Biochemist: The target is a DUF4298 domain-containing protein from Thermoprotei: MVGTITISKRTLNSLVKFVKEEIKKLQSELVAIDEELALLETKYGISSDDFLRMLQGEREWDLPEGSEPDIVEWEALLEQKKRLEKELKELRELWRQLQDYNRS

The starting nanobody, numbered sequentially along its chain, is: QVKLEESGGGSVQTGGSLRLTCAASGRTSSIVLMGWFRQAPGKEREFVSGILVLSGGTGYADSVKGRFTISRDNAKNTVDLQMNSLKPEDTAIYYCAAIVEDSSGGSTEYTLYWGQGTQVTVSS

Structure prediction before any mutation:
């Protein structure tokens, strides 16, 4: 979608290239985050969903004393994952709309 | 509505540095991407650099990689472009751009907004 100024298809394609490359980077970052989350889940025998429920008071706290460094890491990874997933969704839709504009 | 105002343009000699700032106002919470384009006389407007709002991911045109750095201040809704090791080829009008998301109509629409531009002139 082009707002108030006409731009060439070449200029639009450079924006498309940037968005496409960022989608690839976000996908790789999310894979890396999921691998770190899996290590924490395996270490404690608790899913990240159940971990969140314990933080929210929706499930009884079930982590041992001395786990605070891992809890901090777990929360940070989940927060980062949430941000990156939202941005990936936004970029995929933006990329789709830019592709539609470019074909017209 | 989003309004973009550029500042920091001017004249420098080859090898010099300039810092451009773009201030966004209006519906800034809906901005998903900000960046810089440039247009030299008689040429098409070309992508220079972009930054993603949520992750902070950055990208650069090949011609400016290693010399230009884009950064964003979420609290101030500003985007800066630090331009080092400037060359005469960098002479252009530099435009701030923002992509804004609107989901109020039941589907997501993206709109590209432009600033008025700021002149950068690099002399030999």

Every structure and outcome here comes from prediction rather than measurement, so real binding may differ.

What does L54->S/S55->K do in the nanobody's CDR2?

Structural biologist: L54 rests against the target's K86 and E87, and both old residues hydrogen-bond to E87. The pair is predicted to be harmful and is dropped. K55 reaches the target's L26 and L84 and forms a salt bridge with E29, but the hydrogen bonds to E87 vanish, which may outweigh those gains.

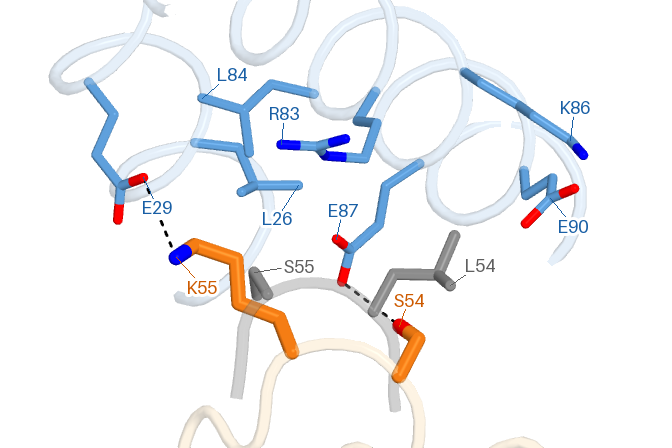
L54->S/S55->K near the target's E29, K86 and E87, with old side chains gray, new ones orange and target residues blue. Throughout, dashed lines are the polar contacts of just the one model drawn; the text goes by what most predictions agree on, which may be fewer bonds.

Biochemist: What about L52->F/T111->G?

Structural biologist: L52, in CDR2, touches the target's F18, E22, E87 and L91, while T111, in CDR3, has no steady partner. This candidate is predicted to be helpful and becomes the baseline. F52 trades E87 for V19, and G111 grazes the target's M1. The ring plausibly fills the hydrophobic patch better, though either substitution could contribute.

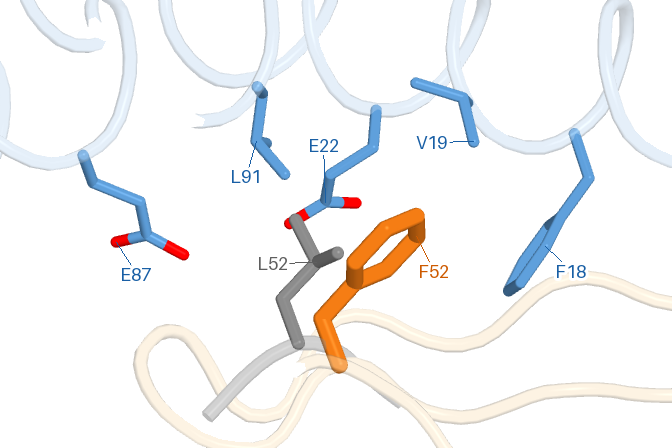
L52->F among the target's F18, V19, E22 and L91.

Biochemist: And G57->L, also in CDR2?

Structural biologist: G57 only brushes the target's E22. Leucine is predicted to be very harmful, so glycine stays. L57 lies against the target's E22 and K25, but binder S55 loses its backbone hydrogen bond to E87. The loop may need glycine's small size or flexibility.

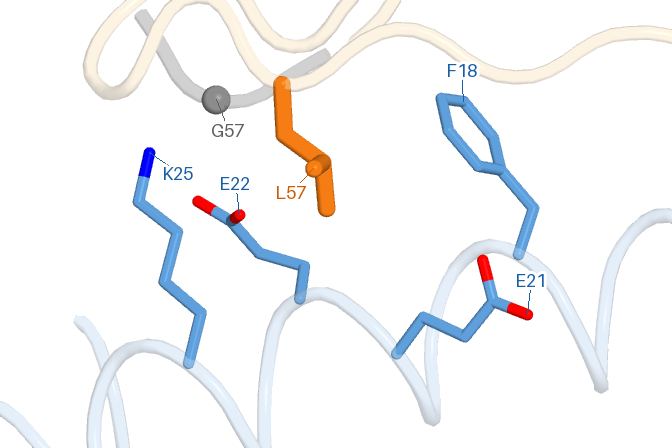
G57->L beside the target's E22 and K25.

Biochemist: How does F52->N fare?

Structural biologist: F52 sits against the target's F18, V19, E22 and L91. Replacing it with asparagine is predicted to be very harmful, and F52 remains. N52 hydrogen-bonds to the target's E22 and E87 but abandons the hydrophobic residues, a loss those polar bonds apparently cannot repay.

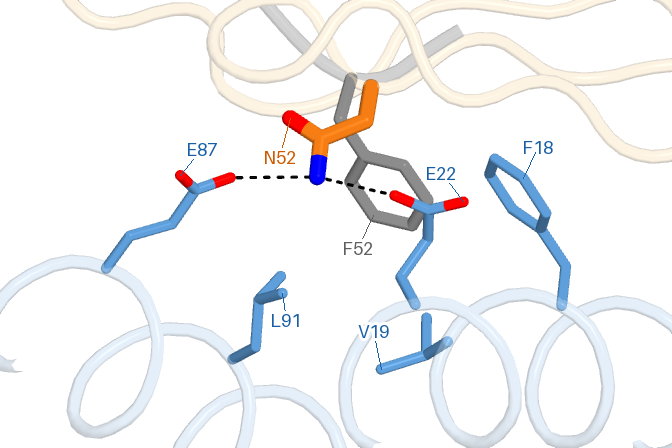
F52->N with the target's F18, E22, E87 and L91.

Biochemist: And F52->I?

Structural biologist: This removes the same ring from the same patch. It is predicted to be harmful and is set aside. I52 keeps the target's F18, E22 and L91 but misses V19, suggesting that reach and shape matter alongside hydrophobicity.

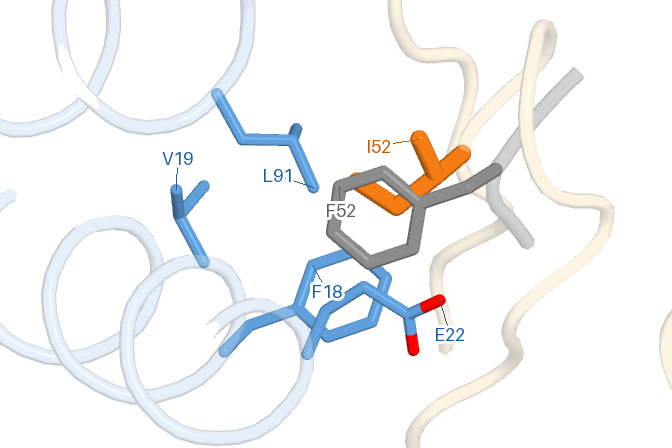
F52->I facing the target's F18, V19, E22 and L91.

Biochemist: What happens with G57->A/Y110->E?

Structural biologist: G57 skims the target's E22. Y110, in CDR3, lies along the target's E93, L94 and Q97, with hydrogen bonds to Q97 and the E90 backbone. Together the substitutions are predicted to be very harmful, and neither is kept. No reliable binding arrangement emerges, so contacts cannot explain it. Glutamate near an acidic surface and a stiffened CDR2 are both suspects.

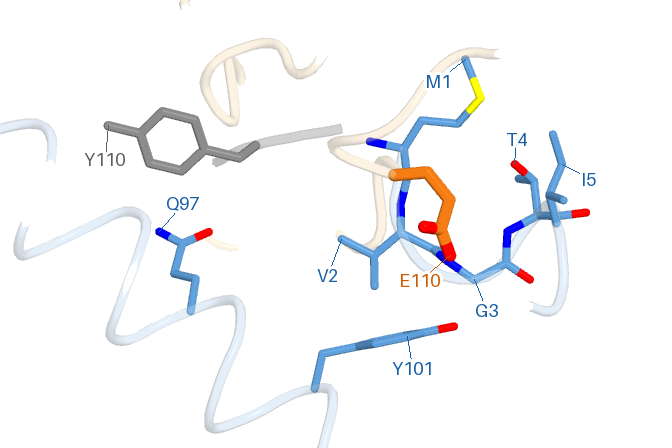
Y110->E overlaid on the baseline's pose, with the target's M1, V2, I5 and Q97.

Biochemist: What about L54->A?

Structural biologist: In the baseline, L54 leans on the target's E87. Alanine is predicted to be helpful and is carried forward. A54 still touches E87 and adds nothing new, so the contacts leave the gain unexplained. Perhaps a large greasy side chain is unnecessary beside that charge.

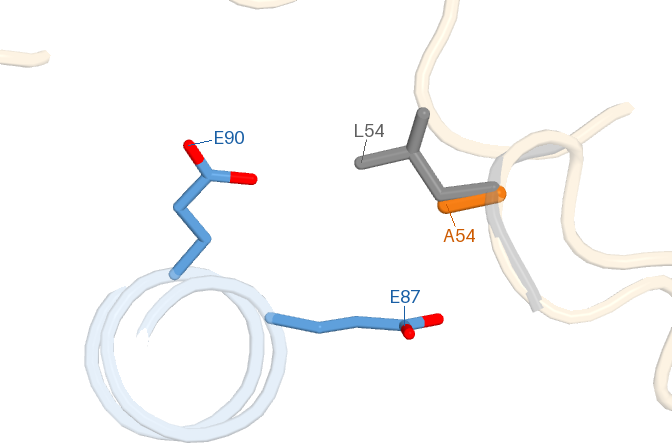
L54->A near the target's E87 and E90.

Biochemist: With A54 in place, what does F52->I do?

Structural biologist: F52 still covers the target's F18, V19, E22 and L91. This time isoleucine is predicted to be very harmful, and the baseline stands. Contact with V19 is again lost, strengthening the case for the larger ring.

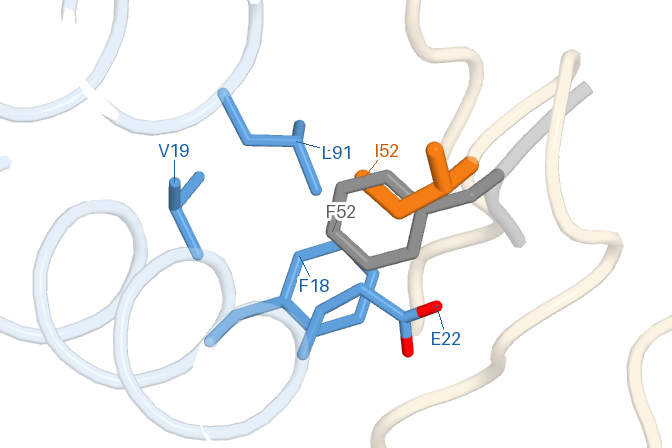
F52->I in the A54 background, with the target's F18, V19 and L91.

Biochemist: And Y110->W?

Structural biologist: Y110 contacts the target's E93, L94 and Q97, and hydrogen-bonds to Q97 and the backbones of V2 and E90. Tryptophan is predicted to be harmful, so tyrosine stays. W110 retains L94 and Q97 but loses the others, probably because the wider ring cannot sit the same way.

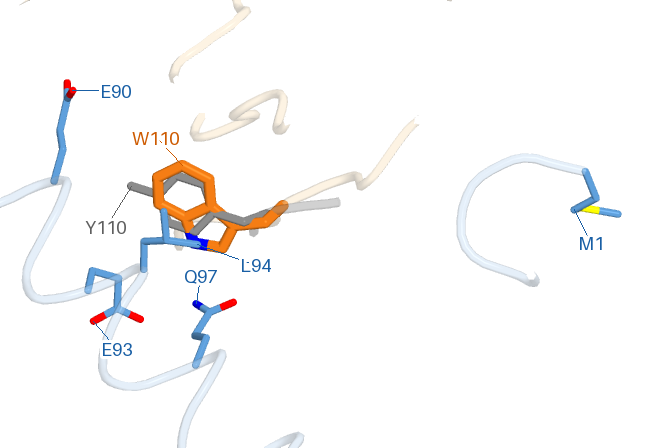
Y110->W alongside the target's E90, E93, L94 and Q97.

Biochemist: How about T108->H/G111->K in CDR3?

Structural biologist: T108 hydrogen-bonds through its backbone to the target's Q97, and G111 grazes the target's M1 and V2. The pair is predicted to be harmless, with no real gain, and is not adopted. H108 keeps the bond, which needs no particular side chain, and K111 finds no lasting partner.

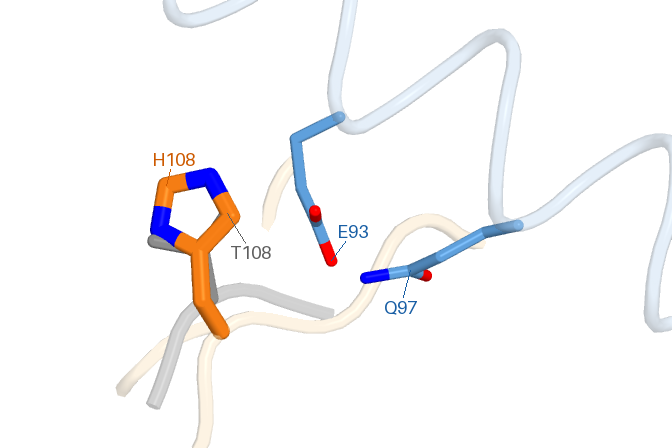
T108->H near the target's E93 and Q97.

Biochemist: What does S55->E do?

Structural biologist: S55 hydrogen-bonds to the target's E22 and, through its backbone, to E87. Glutamate is predicted to be harmless but no improvement, so serine remains. E55 instead touches the target's L26 and L84 and forms a salt bridge with R83, seemingly an even trade.

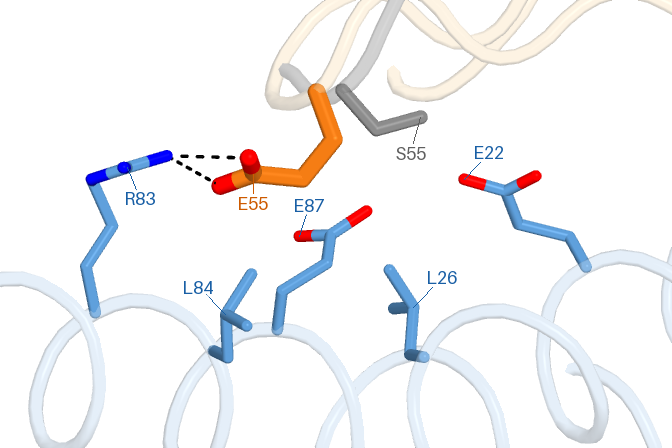
S55->E among the target's E22, L26, R83, L84 and E87.

Biochemist: And E101->R in CDR3?

Structural biologist: E101 sits close to the like-charged E90 of the target. Reversing the charge is predicted to be helpful, and R101 joins the baseline. It forms a salt bridge with E90, which also gains contacts from binder V32 and Y110. Turning repulsion into attraction is the likely reason.

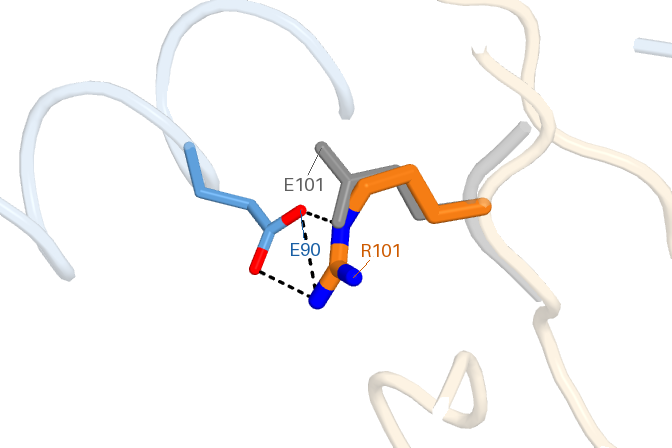
E101->R beside the target's E90.

Biochemist: What about G50->F/E109->Q?

Structural biologist: G50, in CDR2, lightly touches the target's F18, as E109, in CDR3, does the target's Q97. This combination is predicted to be harmful and is discarded. F50 presses against the target's L15 and F18, but binder L33 loses F18, while Q109's contact stays faint. Crowding is plausible, though the substitutions cannot be separated.

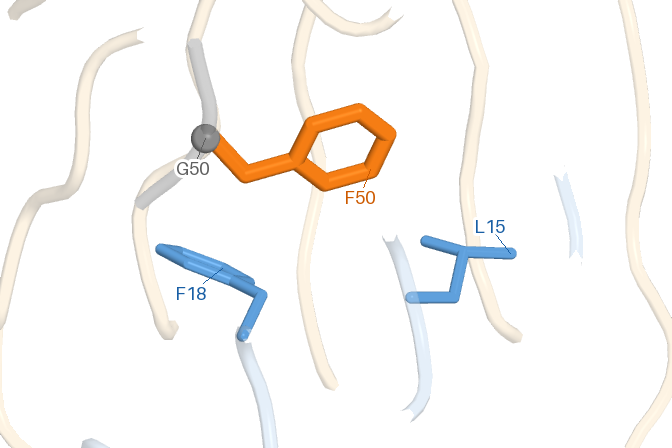
G50->F with the target's L15 and F18.

Biochemist: And L112->I?

Structural biologist: L112, in CDR3, only skirts the target's M1, V2 and I7. The swap is predicted to be harmless, leaving the baseline unchanged. I112 settles against M1, but this peripheral contact seems to count for little.

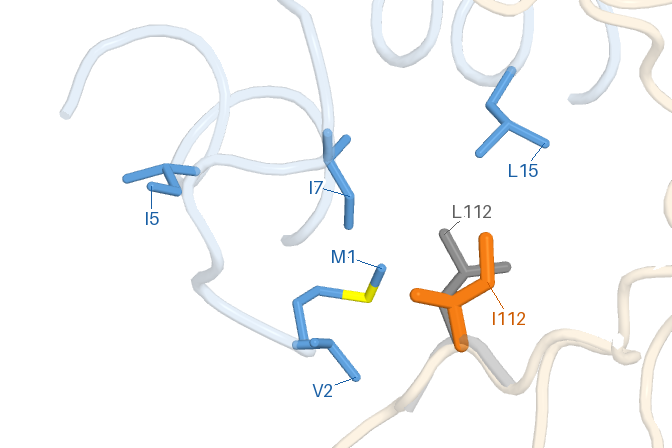
L112->I near the target's M1, V2 and I7.

Biochemist: What happens with Y110->F?

Structural biologist: Y110 now lies against the target's E90, E93, L94 and Q97, hydrogen-bonding to E90 and Q97. Removing its hydroxyl is predicted to be harmless, though without benefit, and tyrosine is retained. F110 loses the bonds to E90 but keeps the packing and its backbone bond to Q97, so the ring probably matters more than the hydroxyl.

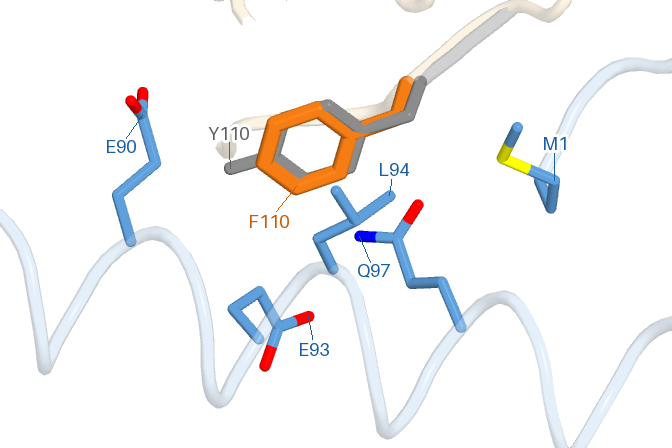
Y110->F along the target's E90, E93, L94 and Q97.

Biochemist: And L33->V in CDR1?

Structural biologist: L33 rests on the target's F18. Valine is predicted to be harmless, with no advantage, so leucine stays. V33 still reaches F18, suggesting that either aliphatic side chain suffices.

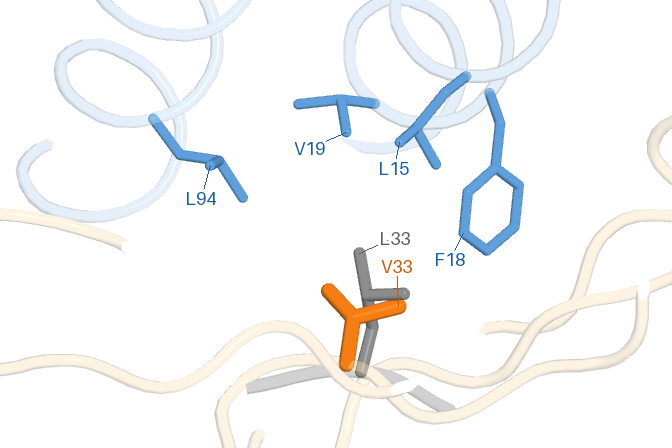
L33->V with the target's L15, F18 and V19.

Biochemist: Which design comes out best overall?

Structural biologist: The one carrying L52->F/L54->A/E101->R/T111->G, which is predicted to be far better than the start and has a confidently modelled interface. Its sequence is: QVKLEESGGGSVQTGGSLRLTCAASGRTSSIVLMGWFRQAPGKEREFVSGIFVASGGTGYADSVKGRFTISRDNAKNTVDLQMNSLKPEDTAIYYCAAIVRDSSGGSTEYGLYWGQGTQVTVSS

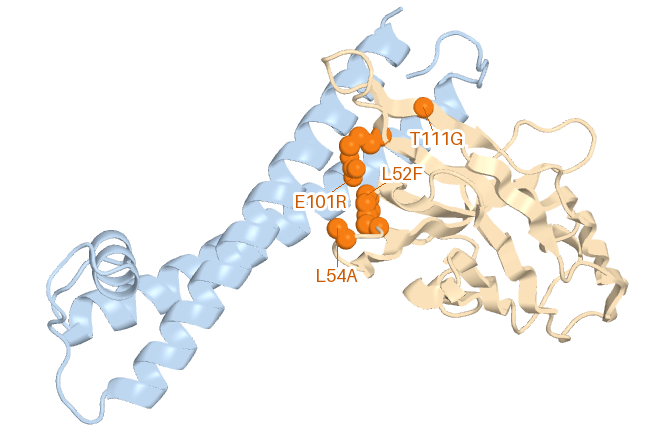
The final complex, with the target pale blue, the binder pale orange and side chains that differ from the start as orange spheres.

Biochemist: What does this target want from a binder?

Structural biologist: The predictions favor hydrophobic cover for the target's F18, V19 and L91, with phenylalanine at binder position 52 and L33 and F47 supporting it on F18. They favor tyrosine or phenylalanine at 110, along the target's E93, L94 and Q97, and arginine at 101, opposite its E90. Alanine suits 54 and glycine suits 57. Binder F37 on the target's T11, I99 on L94, and W114 on I5 and I7 complete the packing, though none is varied here.

The predictions argue against asparagine or isoleucine at 52, leucine at 57, tryptophan at 110 and a negative charge at 101. Extra contacts appear to be worth little when they displace existing ones.